Designing a minibinder against an Embleya cyclic nucleotide-binding domain

The chemical problem here is a mixed surface. A long target helix presents leucines and alanines among arginines, with aromatic loops close by, so a binder has to cover greasy patches while accommodating polar and charged groups. The target is a cyclic nucleotide-binding domain-containing protein from Embleya, and the binder has 68 residues in three helices. All structures and outcomes below are model predictions, not experimental results.

Target: MFHVSGRIGLIPKQHLDRLLAFGRPVTFEPGTRLFEEDRPARSFWLVEGGSVCLDVHVPGGHPATVETLGPGELVGWSWLFPPYRWHLGGRAVGPVRAVEFDAGAVRAECERDPDFGRAINLVCAQVIADRLQASRLRLLDLYGPHHAANDDLAER

Starting binder: SSFTEEEVEEIKELLRREGRKAGLYSEEVEKEFQEILRRFKENGGVLSVADLEFLERYQLRIIAVKNS

Computed backbone of the complex, before any changes:
Amino acid sequence: MFHVSGRIGLIPKQHLDRLLAFGRPVTFEPGTRLFEEDRPARSFWLVEGGSVCLDVHVPGGHPATVETLGPGELVGWSWLFPPYRWHLGGRAVGPVRAVEFDAGAVRAECERDPDFGRAINLVCAQVIADRLQASRLRLLDLYGPHHAANDDLAER
Amino acid sequence: SSFTEEEVEEIKELLRREGRKAGLYSEEVEKEFQEILRRFKENGGVLSVADLEFLERYQLRIIAVKNS
Repeated sequence: MFHVSGRIGLIPKQHLDRLLAFGRPVTFEPGTRLFEEDRPARSFWLVEGGSVCLDVHVPGGHPATVETLGPGELVGWSWLFPPYRWHLGGRAVGPVRAVEFDAGAVRAECERDPDFGRAINLVCAQVIADRLQASRLRLLDLYGPHHAANDDLAER
Repeated sequence: SSFTEEEVEEIKELLRREGRKAGLYSEEVEKEFQEILRRFKENGGVLSVADLEFLERYQLRIIAVKNS
């Protein structure tokens, strides 16, 4: 049985079992690009082992790494809402073991069974909210108290 | 999923300020911030997965620009 931790492990067991039944085990070699920014979101993953780096395109530069995801973490949620295109990119840092899901199949099940759909959407929202708060702390740390004394910000 | 209106406004203001510094602010971004707040209020104080993803993505882009 694949061990699931964090908020995704809080899905009621019957729904979690149904989600996992859509998954298949995959492995990725180091450096493999799992998905690209702006491409169709046809699959998503739950990391079982290893690390996946998330990256974003910045003006005038190469994609910049913004986060690293490890075991028990869900990779990607852009498949869940229109236009179903990746808002970030992702690649394997080292060897990765993951469960891969067919996004279309899972989305169709969410539509067929509203209770399942609600559970998936709720846990995805909770995971993203956690990451938003964690990333917010990183942003505040870049402009934290030792910088605030010298920052002349016009806005609140 | 347990954001108060005050917390959403604080996140919005932080992202507006830091986005301007990073050169990522535009009329389109401001429109999105206003629509997110409107939907938040309409949805009984709940941010959708899509709106949460926009906020997270925008914040990550700011961090990426600052680190580059």

The binder lays helices 1 and 3 against the site. Edits always refer to binder residues, and each mutant is built on and compared with the best design so far.

Mutant 1. In silico, E18R should lower affinity sharply. Binder E18, in helix 1, rests against target L139 and Y143, but with arginine the complex cannot be placed reliably. A long cation may be unwelcome beside this arginine-bearing target helix.

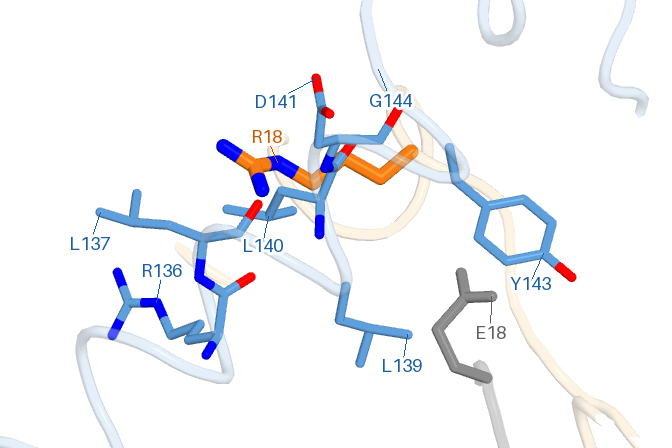
E18R overlaid on the earlier pose near target L139, L140 and Y143, with the old side chain gray, the new one orange and target residues blue. Each close-up shows one of several predicted models, with close polar atoms joined by dashes; the text follows the consensus of the predictions, so the two can differ.

Mutant 2. Bearing L37F+E53D+R57W, the binder is predicted to bind more strongly. In helix 3, the shorter D53 keeps the hydrogen bond to target H87 and the contact with F81, though it leaves W77. W57 lies against target H87 as the arginine did and adds a hydrogen bond to its backbone. Position 37, in helix 2, has no lasting target contact either way. An indole plausibly suits this aromatic loop, but no edit is tested alone, and all three carry forward.

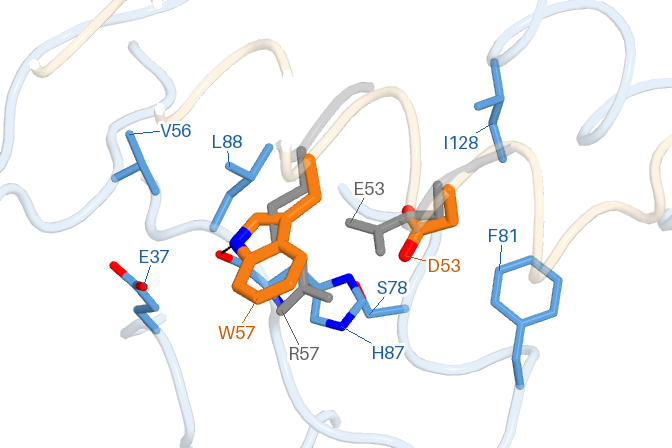
E53D and R57W beside target F81, H87 and L88.

Mutant 3. With E6K, the binder is expected to perform about like the best design so far. Neither side chain at this helix 1 position holds on to the target, which may be why reversing the charge matters little, although binder Q59 loses touch with target L139. E6 stays.

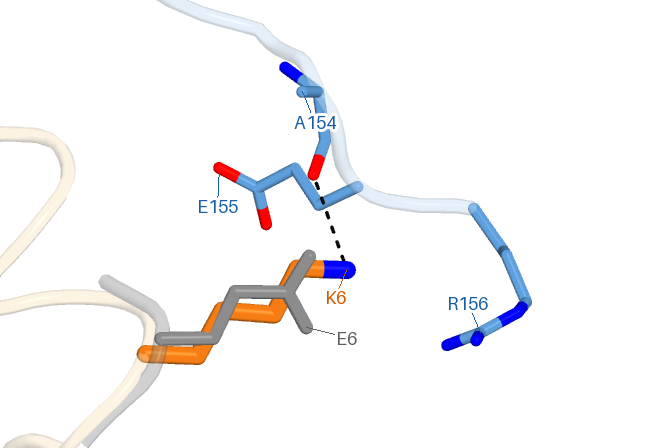
E6K with target A154, E155 and R156.

Mutant 4. Modeling suggests that F3N+L14F+Q59F greatly loosens binding, and no dependable pose emerges. Binder F3, in the N-terminal loop, had covered target A129 and Q133, while L14 in helix 1 met R136, L139 and L140. Binder Q59 in helix 3 had hydrogen-bonded to the target L132 backbone, which a phenylalanine side chain cannot do. Lost packing, crowding and the missing bond could all contribute.

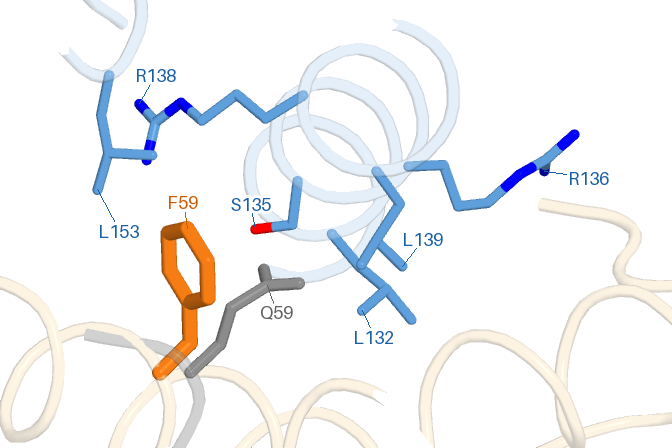
Q59F among target L132, S135, R136 and L139.

Mutant 5. The E10R+Q59Y+K66F variant's predicted engagement fades severely, leaving its placement uncertain. Binder E10, in helix 1, had formed a salt bridge with target R136, so arginine would turn attraction into repulsion. Helix 3 also takes on two rings, replacing Q59 by target L132 and K66 by target Y143. The effects cannot be separated.

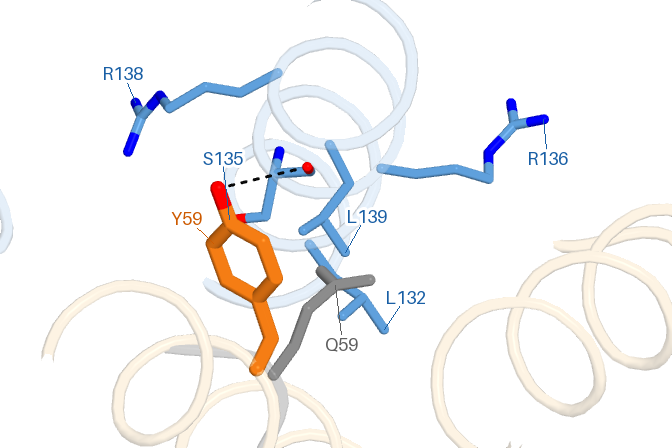
Q59Y near target L132, S135, R136 and L139.

Mutant 6. In silico, F3A+L14A+D53E should weaken binding a great deal, with no trustworthy pose. The alanines strip away side chains that covered target A129, Q133, L139 and L140. Since the starting binder docks with glutamate at 53, I suspect the lost hydrophobic bulk more than that reversion.

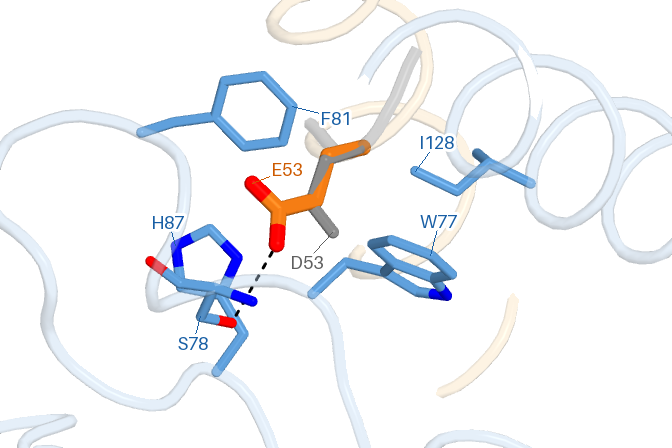
D53E by target W77, F81 and H87.

Mutant 7. Carrying L52K+A64S, the binder is predicted to bind far less strongly and has no settled pose. Both edits are in helix 3. Binder L52 had nestled against target A125, I128 and A129, whereas binder A64 only grazed target V56, V58, A64 and V66. Burying a lysine charge on a nonpolar patch seems the likelier problem.

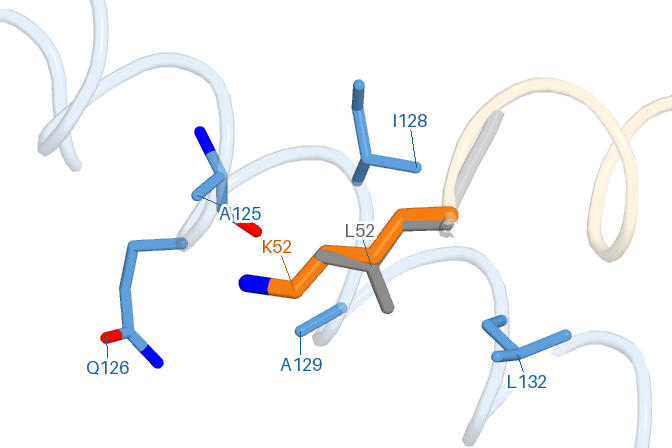
L52K overlaid on the earlier pose, facing target A125, I128 and A129.

Mutant 8. With F3Y+E10Q+D53E, the binder is computed to fall far below the best design so far. Y3 merely brushes target A129 and L132. Neutral Q10 gives up the salt bridge to target R136, instead bonding to the E155 backbone and touching R156. E53 keeps its bond to target H87, but binder L60 leaves target L88. New contacts, including a hydrogen bond from binder Q59 to target S135, apparently do not compensate.

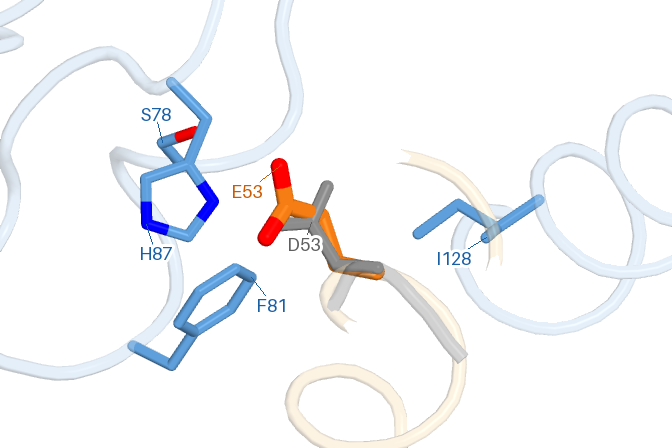
D53E with target F81, H87 and I128.

Mutant 9. The modeled complex suggests that L24Y+D53M+I63Y loosens binding substantially. Loop residue 24 lets go of target P59. M53 touches target S78, F81 and I128 but loses the H87 hydrogen bond, and binder W57 loses its own bond to that residue. In helix 3, Y63 trades target S135, L139 and L142 for L153, keeping R138. Binder R61 gains a salt bridge to target E37, seemingly too little to offset these losses.

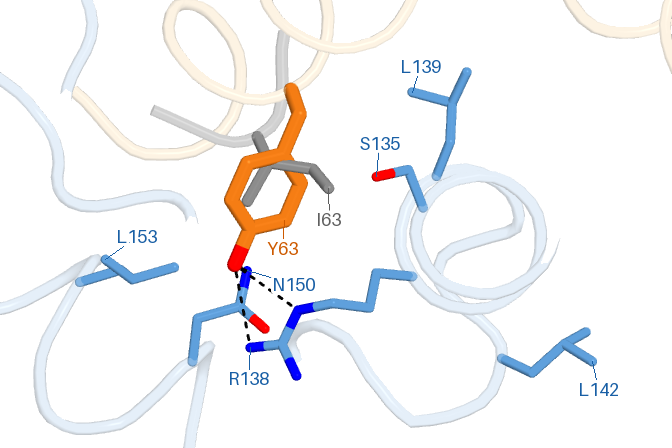
I63Y near target R138, L139, L142 and L153.

Mutant 10. The E10Y variant's predicted hold on the target weakens. The salt bridge to target R136 disappears and the tyrosine only skims R136 and L140, although binder Q59 gains a bond to target S135. As a lone edit, this is the cleanest evidence that the acid at position 10 contributes.

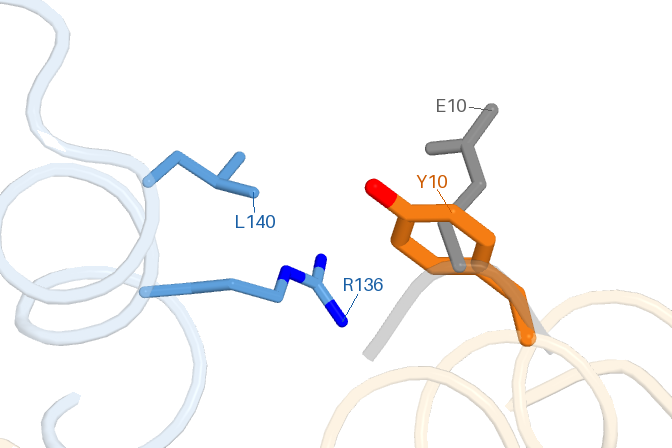
E10Y beside target R136 and L140.

Mutant 11. In silico, F3N+L52W should lower affinity steeply, and the docking becomes unreliable. Asparagine removes the ring over target A129 and Q133, while tryptophan may be too large for leucine's place on A125, I128 and A129. Either edit could be responsible.

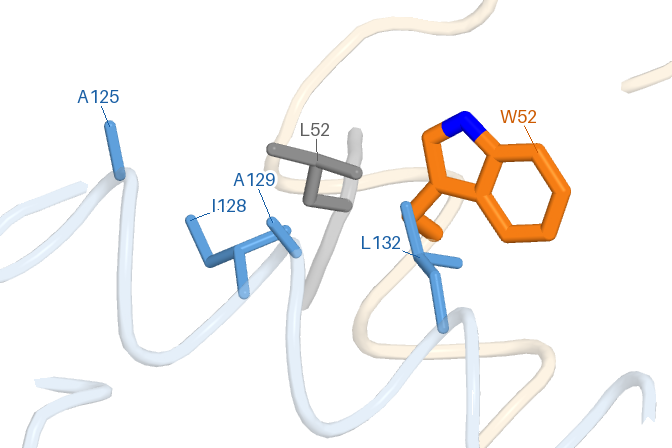
L52W against target A125, I128, A129 and L132.

Mutant 12. Bearing S2N+F33L, the binder is expected to bind more strongly. N2, in the N-terminal loop, reaches target A129, where serine had no stable contact. Position 33 in helix 2 stays off the interface, and binder Q59 now hydrogen-bonds to target S135 instead of simply resting on it. The added contact or a subtle change in the fold could be helping. Both edits are kept.

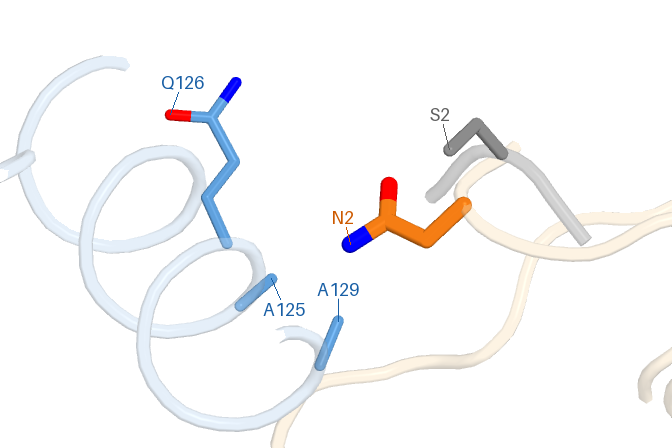
S2N near target A125, Q126 and A129.

Mutant 13. With V49H+I63Q, the binder is predicted to underperform the best design so far by a wide margin. In helix 3, H49 keeps valine's contacts with target F81, N121 and A125, adding C124 and a bond to the N121 backbone. Q63, however, only grazes target R138 and L139, where isoleucine sat against S135, L139 and L142. Lost hydrophobic packing is a reasonable guess, though the histidine may also carry a cost.

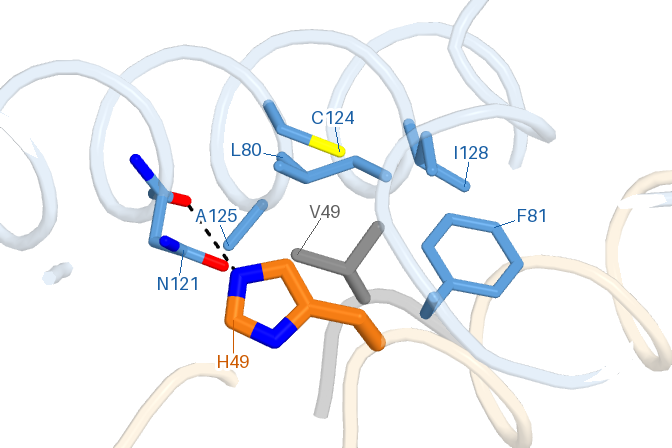
V49H among target F81, N121, C124 and A125.

Mutant 14. Modeling suggests that E6K, retried on the updated binder, leaves binding essentially unchanged. Position 6 again makes no persistent target contact, and a new touch between binder E56 and target R131 brings no evident benefit. The edit is not kept.

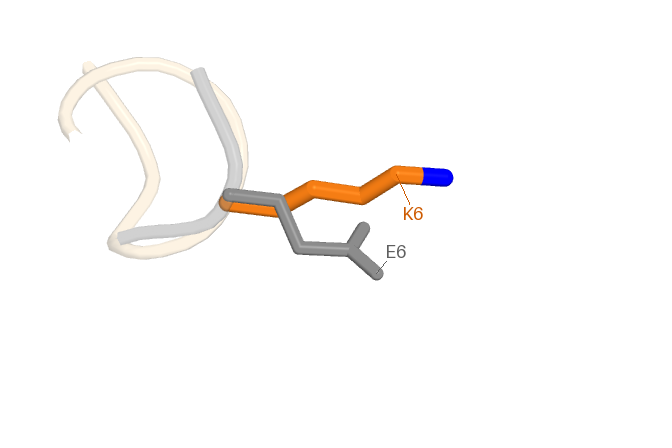
E6K, with no target residue close enough to draw.

Mutant 15. The E18I+L52I variant's predicted engagement drops sharply. I18 touches target L139 and Y143 just as glutamate did. I52 shifts from target A125 toward L132 while keeping I128 and A129, and binder E56 slips off target I128. Such modest changes do not explain so large a loss, though two β-branched residues might fit these helices poorly.

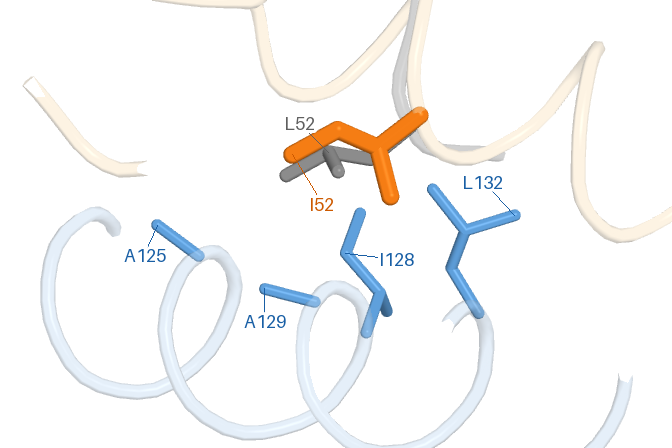
L52I facing target A125, I128, A129 and L132.

Mutant 16. In silico, E18W+L52P+E56T should cut affinity heavily, and no credible pose remains. Proline probably disrupts helix 3 where it meets target A125, I128 and A129. Threonine also shortens the side chain that reached target I128 and L132, and tryptophan adds bulk by L139 and Y143, so the cause is not isolated.

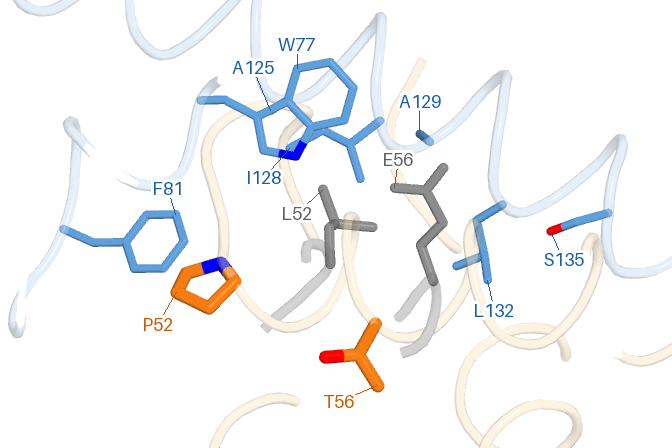
L52P and E56T overlaid on the earlier pose, near target A125, I128, L132 and S135.

Mutant 17. Bearing K12I, the binder is predicted to bind more strongly. Neither residue at this helix 1 position makes sustained target contact, so the effect is presumably indirect. Elsewhere, binder V49 gains target L80, and binder E56 leaves target I128 to touch R131 and hydrogen-bond to S135. The edit is kept.

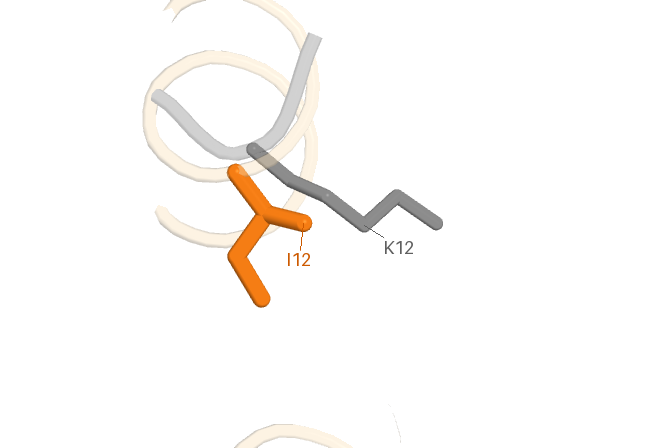
K12I, with no target residue near enough to show.

The best design overall is mutant 17, which carries S2N+K12I+F33L+L37F+E53D+R57W. It has a confidently modeled interface and is predicted to bind far better than the starting binder.

Final binder: SNFTEEEVEEIIELLRREGRKAGLYSEEVEKELQEIFRRFKENGGVLSVADLDFLEWYQLRIIAVKNS

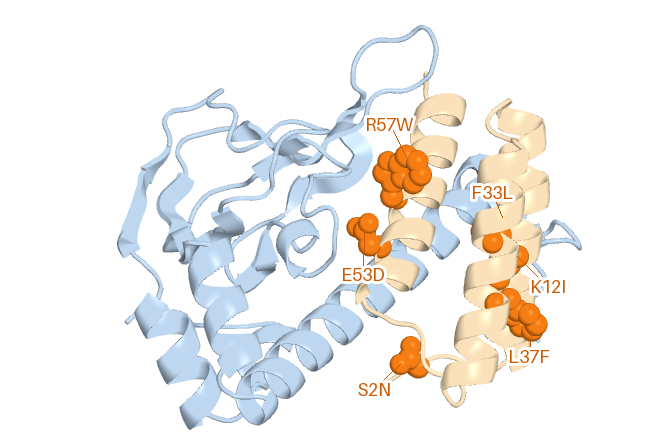
The whole final complex, with the target pale blue, the binder pale orange and the side chains that differ from the start as orange spheres.

For this target, the predictions favor a nonpolar strip along its long helix: binder F3 over target A129, binder L14 on L139 and L140, binder V49 and L52 around A125, and binder I63 by L139. They also favor well-placed polar partners, with binder E10 pairing with target R136, and binder E56 and Q59 bonding to target S135 and the L132 backbone. At target H87, the favored combination is a short acid at binder position 53 and tryptophan at 57. Binder positions away from the interface can matter too, as K12I shows.

The clearest things to avoid are arginine at binder position 18 and loss of the acid at 10. Rings at 59, polar or bulky replacements at 63, and every substitution tried at 3, 14 and 52 also appear only in mutants predicted to bind much worse, although always alongside other edits.